Student: A proline sits in a loop beside an exposed strand of our target, a DUF4430 domain-containing protein from Absicoccus. How does the 69-residue minibinder meet that site?

The target sequence is: MLNAKAESTAYKVITQDDIDVQTATVTNNGITIKLWKSGHVVNANIRQSGTVSKSGYNSGLATIPEGFRPIEQQLIYYTGIAGSSANGNGKWYIDTDGSVGDFSNTTGSIERNASATWITN

The starting design is: SPPKYRLKFRINPNPGEDTGELEIEVLTQDGKVIVEISSRVRDREHGRELVEEVAKDYKDVEIIELPEQ

The two are predicted to dock like this:
Amino acid sequence: MLNAKAESTAYKVITQDDIDVQTATVTNNGITIKLWKSGHVVNANIRQSGTVSKSGYNSGLATIPEGFRPIEQQLIYYTGIAGSSANGNGKWYIDTDGSVGDFSNTTGSIERNASATWITN
Amino acid sequence: SPPKYRLKFRINPNPGEDTGELEIEVLTQDGKVIVEISSRVRDREHGRELVEEVAKDYKDVEIIELPEQ
Repeated sequence: MLNAKAESTAYKVITQDDIDVQTATVTNNGITIKLWKSGHVVNANIRQSGTVSKSGYNSGLATIPEGFRPIEQQLIYYTGIAGSSANGNGKWYIDTDGSVGDFSNTTGSIERNASATWITN
Repeated sequence: SPPKYRLKFRINPNPGEDTGELEIEVLTQDGKVIVEISSRVRDREHGRELVEEVAKDYKDVEIIELPEQ
């Protein structure tokens, strides 16, 4: 009885903030990032359409809002799709300050899609 | 000069509860919505705290509270 009662009174109170899903959508420079956060876990769907004018790194595509930022840099790999065919590979990188950038190894009009999950503060 | 960003928010109370539904939009000068956030909040104070956290990302932002719906 005493141990069970003591364990009952020592339990953590879970608030709505601990379990509710927060959402965000970031839209900029042809990228759309949809975010779902529950607790410290963020799930992301990332879509980017349009033309890659040069291969290589591009920074400053978007900024993930505070509260949804990863605790460590995320690398999110994708295959580019042109029409119905694969065209090139790349990645998005999301830094701890919310900065979003891209690397593409090809040029042209490509659709890029991926999902990811990360830990936030 | 006009602010570079506007942050519009609304807190709609949930019937029969202390909680509410917070919605935030961040807009550029030309009216383009770049961020949308939806969150349940414990009360109005919690909602305003979250608004302030989001606003910290934007130098030169005007914060605008919208009426309840």

Tutor: Every verdict on binding here comes from a prediction, and the structures too are computed rather than measured. That proline is Pro65, and binder Val35 and Ile37 rest against it. They belong to the binder's third strand, where Ile34, Glu36 and Ser38 form backbone hydrogen bonds with target Thr27, Thr25 and Thr23. The binder's helix faces target Glu66 and Arg69.

Student: What comes of I34M and I37V on that strand, with E53Y in the helix?

Tutor: This variant is expected to be a weaker binder than the start. Ile34 pairs with target Thr27, Ile37 lies against target Ala24 and Pro65, and Glu53 is near target Glu66. After the edits there is no reliable placement on the target, so none can be singled out.

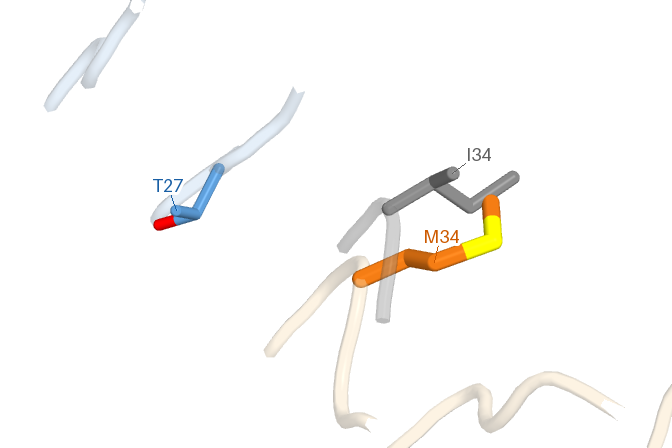
I34M is shown by target Thr27, with the old side chain gray, the new one orange and target residues blue. Dashes in these pictures mark polar contacts in a single prediction; some don't hold up in repeat predictions, and the text doesn't count them.

Student: And E36R with S38T, both on the third strand?

Tutor: The pair is predicted to be damaging. Both original residues bond to the target through their backbones, which arginine and threonine could also do, yet the docking becomes uncertain. The contacts leave the cause open.

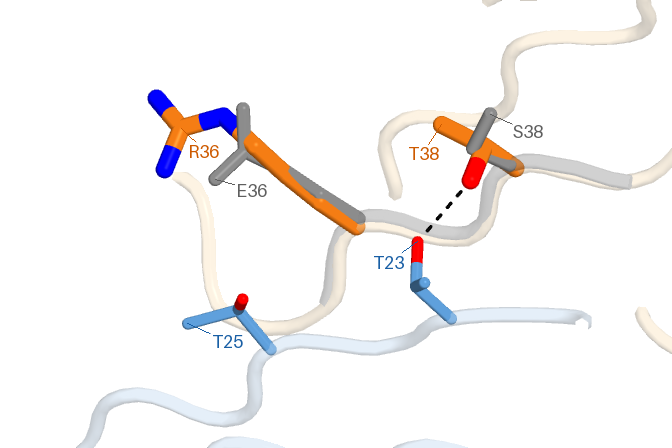
E36R and S38T appear with target Thr23 and Thr25.

Student: What about N12S in the first strand, S39T in the third and H46F in the helix?

Tutor: A far weaker binder is expected, with no dependable bound arrangement. Ser39 originally hydrogen-bonds to target Gln22, His46 grazes target Asp17, and Asn12 has no lasting contact. Threonine's extra methyl might crowd Gln22, but the edits are not separated.

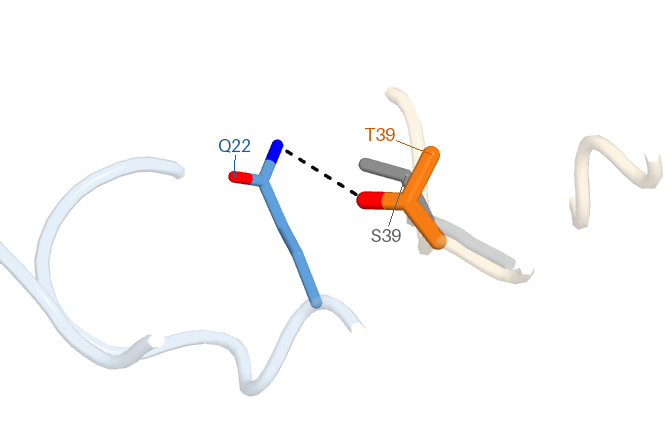
S39T is drawn beside target Gln22.

Student: How does E53R fare alone?

Tutor: It is predicted to be advantageous, and this variant becomes the working design. Glu53 holds a negative charge near target Glu66, whereas Arg53 lies against that residue. Relief of repulsion is the likely benefit, even though binder Arg40 loses its packing against target Asp20.

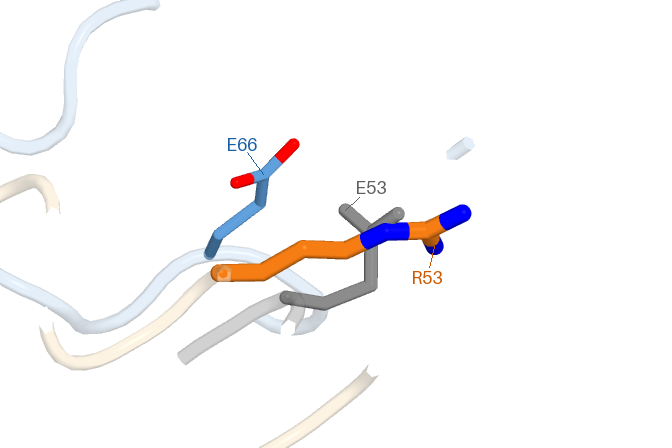
E53R is shown with target Glu66.

Student: Suppose we add S38P and S39K to the third strand.

Tutor: That is expected to give a weaker binder. Lys39 keeps the hydrogen bond to target Gln22 and adds a salt bridge to target Asp17, while binder Ile34 gains some packing. But Pro38 only brushes target Thr23, and the backbone bond is gone. Proline has no amide hydrogen to donate, and the broken pairing probably outweighs the gains.

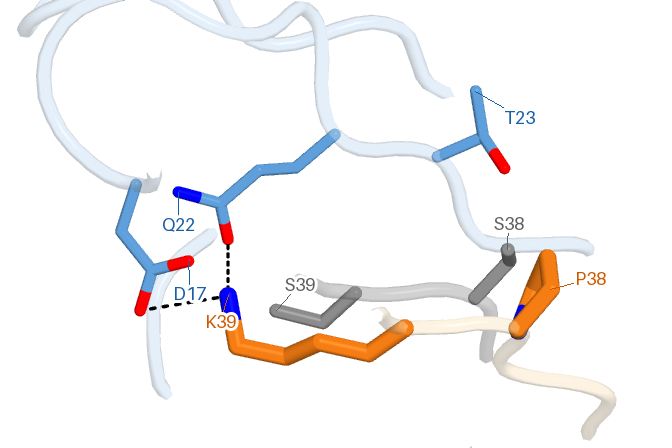
S39K and S38P appear with target Asp17, Gln22 and Thr23.

Student: What does L50W do in the helix?

Tutor: The variant is expected to be a stronger binder, so the edit is kept. Leu50 has no persistent contact, but the larger tryptophan reaches target Gln22 and Phe68. Its broad ring plausibly covers surface that leucine cannot. Elsewhere, binder Arg40 settles back against target Asp20, and binder Ser39 loses its hydrogen bond to Gln22.

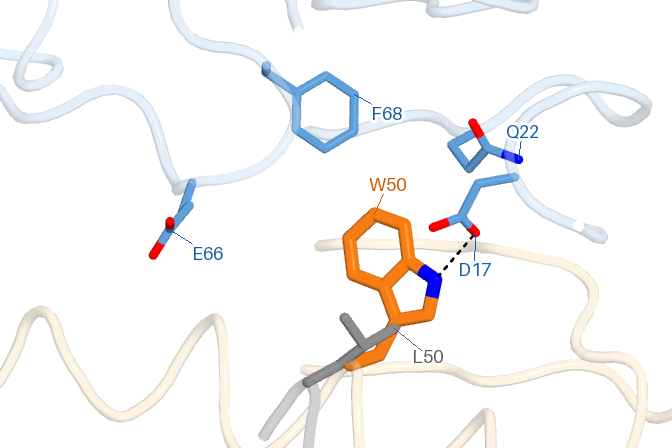
L50W is drawn among target Asp17, Gln22, Glu66 and Phe68.

Student: And E36L, back on the third strand?

Tutor: It is predicted to be damaging. The backbone bond to target Thr25 survives, and binder Ser39 and Arg40 even gain polar contacts, so the interface does not explain this. Leucine may simply suit the position less than a polar side chain does.

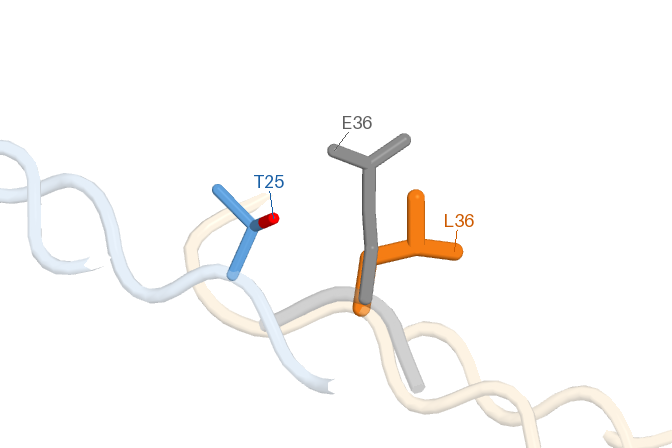
E36L is shown beside target Thr25.

Student: What if I34L and E36Y come with D57N in the helix?

Tutor: Together they are predicted to be severely damaging. The original residues supply backbone bonds to target Thr27 and Thr25 and a salt bridge to target Arg69, while the variant cannot be placed with confidence. Asparagine lacks the charge for that bridge, though either strand edit could also contribute.

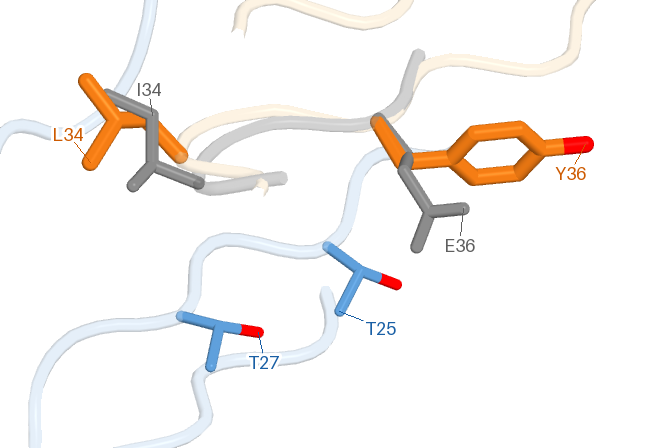
I34L and E36Y are laid onto the earlier design's pose, by target Thr25 and Thr27.

Student: How about K32R, in the loop before the third strand, with S39A?

Tutor: A stronger binder is expected, and both edits join the working design. Lys32 skims target Asn28 and Asn29, and Arg32 skims only Asn28. Ala39 rests against target Gln22 as serine does. With serine's hydrogen bond already absent, its hydroxyl may be dispensable, but the credit belongs to the pair.

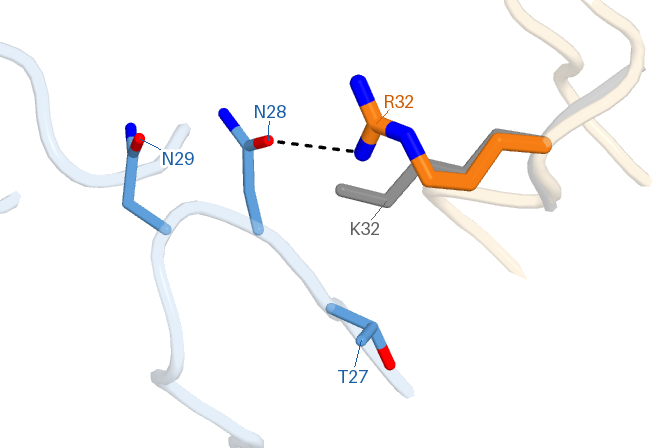
K32R appears near target Thr27, Asn28 and Asn29.

Student: What is the verdict on E17R, in another binder loop?

Tutor: It is predicted to be tolerated, with essentially no change, and is not adopted. Neither glutamate nor arginine holds a steady contact with the target here.

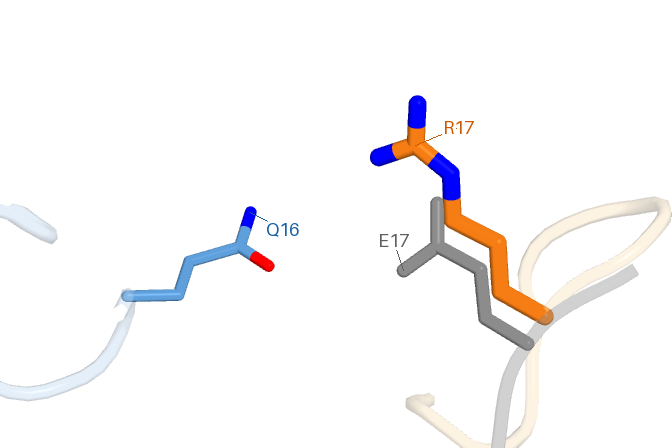
E17R is drawn with target Gln16.

Student: And R32H?

Tutor: This variant is expected to be a weaker binder. Arginine's faint contact with target Asn28 disappears with histidine. Length or positive charge may matter, though so light a contact is thin evidence.

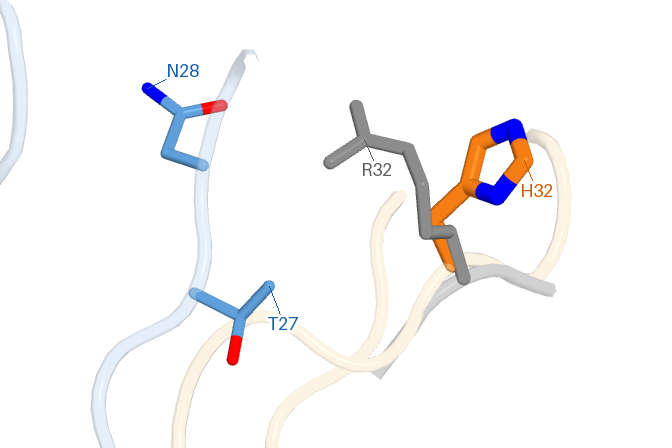
R32H is shown near target Thr27 and Asn28.

Student: What happens when E17R is paired with D57P?

Tutor: The combination is predicted to be damaging. Arg17 still finds no steady partner, and Pro57 reduces the salt bridge with target Arg69 to a glancing touch. Binder Val35 also leaves target Pro65, although binder Arg40 gains a bridge to target Asp20. Since E17R alone is neutral, proline is the likelier cause.

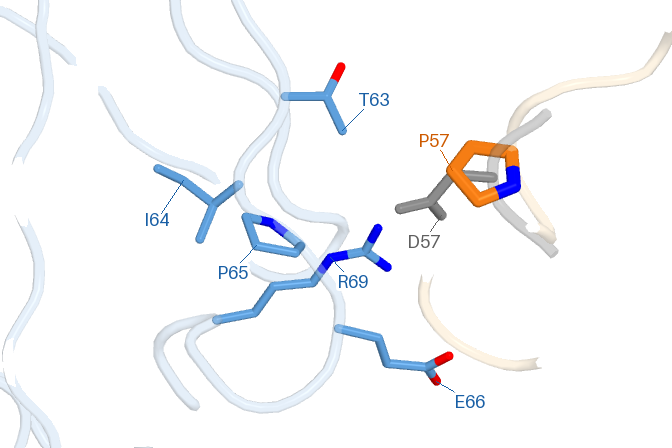
D57P appears with target Thr63, Ile64, Pro65, Glu66 and Arg69.

Student: And E17R with the loop edit K59D?

Tutor: Predicted binding is about the same, so the working design stays. Binder Arg17 just grazes target Asp17, and binder position 59 makes no lasting contact with either charge.

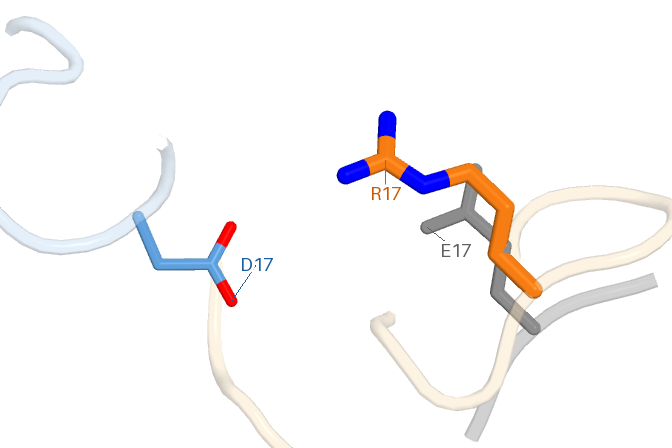
E17R is drawn beside target Asp17.

Student: What about E17R with N12Q and H46A?

Tutor: This set is predicted to be advantageous, and all three are carried forward. Binder Arg17 now forms a salt bridge with target Asp17, as does binder Arg40, and binder Trp50 hydrogen-bonds to the backbone of target Glu66. Binder Ile37 and Arg40 lose their packing against target Ala24 and Asp20, respectively. Positions 12 and 46 have no steady contact before or after. The smaller Ala46 might make room for the arginines, but no variant isolates that.

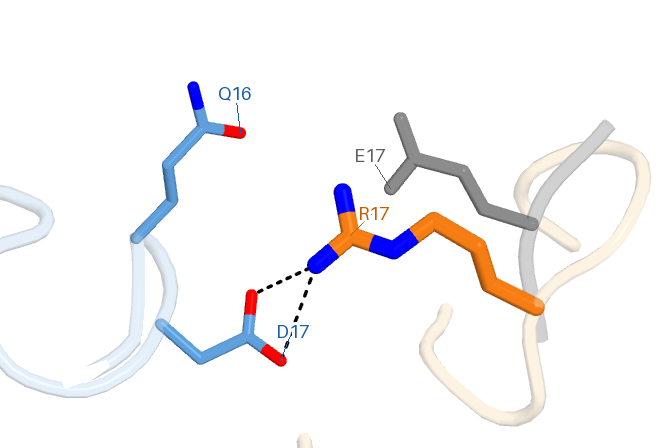
E17R is shown with target Gln16 and Asp17.

Student: How does D57P behave by itself?

Tutor: It is expected to make a weaker binder. The salt bridge to target Arg69 again gives way to a marginal contact. Proline removes the charge and may also distort the helix, and either could account for the loss.

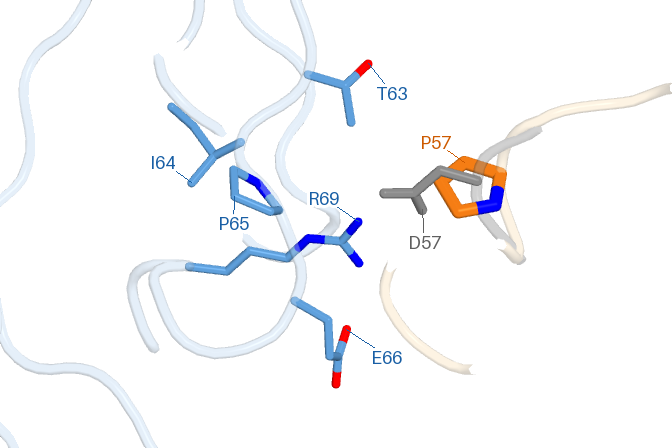
D57P is drawn by target Thr63 to Glu66 and Arg69.

Student: What about A39T with D57N?

Tutor: A far weaker binder is expected. Ala39 sits against target Gln22 and Asp57 pairs with target Arg69, but the variant has no trustworthy placement. Thr39 and Asn57 each appear in an earlier variant with a large predicted loss, so crowding and lost charge are both plausible, though neither edit is seen alone.

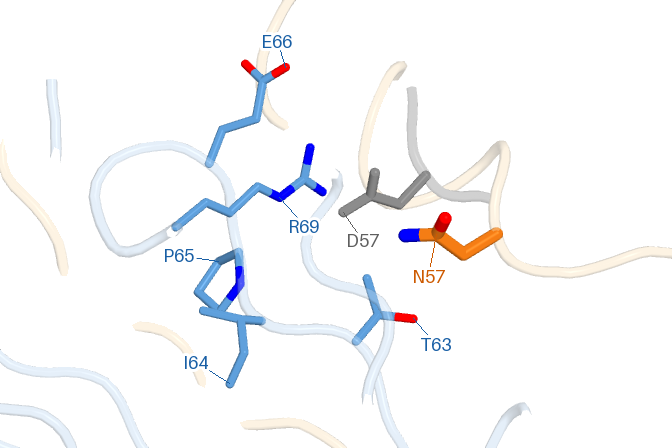
D57N appears by target Thr63 to Glu66 and Arg69.

Student: And E23D in the second strand, with D43S in a loop?

Tutor: They are predicted to be tolerated, with no clear gain, and are not kept. Neither position engages the target before or after. Binder Arg53 gains a salt bridge to target Glu66 without shifting the outcome.

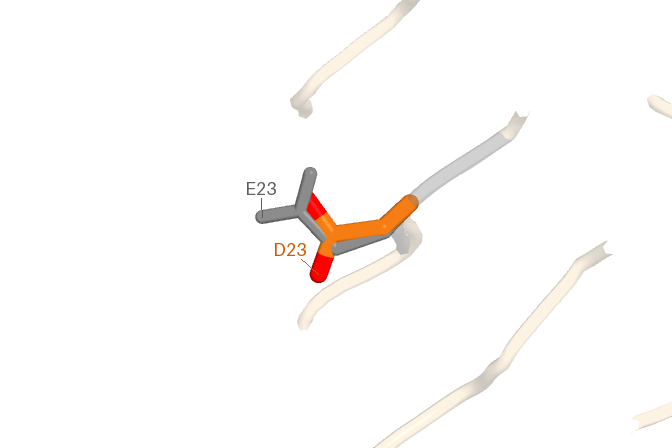
E23D is shown with no target residue close enough to draw.

Student: What does V35S do on the third strand?

Tutor: The edit is predicted to be damaging. Valine nestles against target Pro65, whereas serine only brushes it and target Thr25 and Val26. A small polar group is probably a poor match for the nonpolar proline ring, and serine also favors strands less.

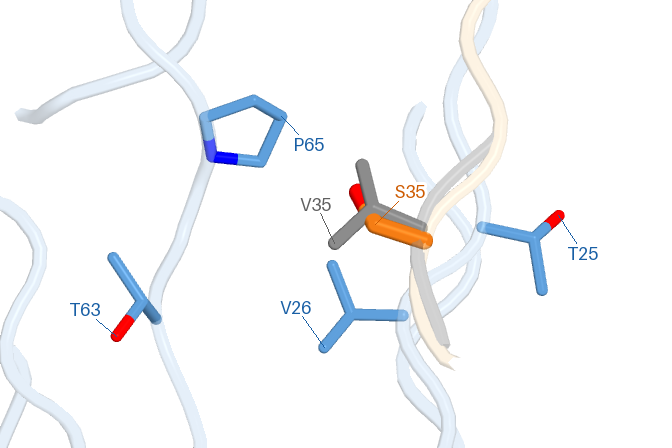
V35S is drawn with target Thr25, Val26, Thr63 and Pro65.

Student: Which design comes out best overall?

Tutor: The one carrying N12Q, E17R, K32R, S39A, H46A, L50W and E53R, which is expected to be a far stronger binder than the start and has a confidently predicted interface.

Its sequence is: SPPKYRLKFRIQPNPGRDTGELEIEVLTQDGRVIVEISARVRDREAGREWVERVAKDYKDVEIIELPEQ

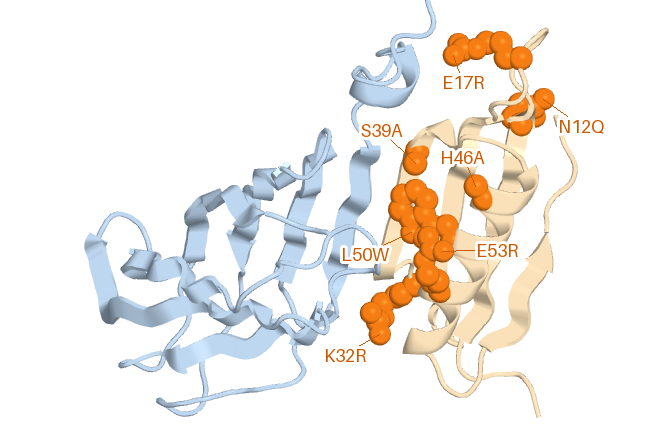
The whole final complex shows the target in pale blue, the binder in pale orange and side chains that differ from the start as orange spheres.

Student: So what does this target want from a binder?

Tutor: The predictions favor a strand whose positions 34, 36 and 38 pair with the backbone of target Thr27, Thr25 and Thr23. Between them, nonpolar Val35 and Ile37 cover target Pro65, and small Ala39 meets target Gln22. From the helix, a large aromatic at 50 spans target Gln22 and Phe68.

Around that core they favor complementary charges: arginines at binder 17 and 40 for target Asp17, with Arg40 also reaching target Asp20, arginine at 53 beside target Glu66, and aspartate at 57 for target Arg69. Arg17 forms its bridge only in the company of N12Q and H46A.

They disfavor proline in the pairing strand or at 57, serine at 35, leucine at 36, histidine at 32 and glutamate at 53. Threonine at 39 and asparagine at 57 are also suspect, though only from combined edits.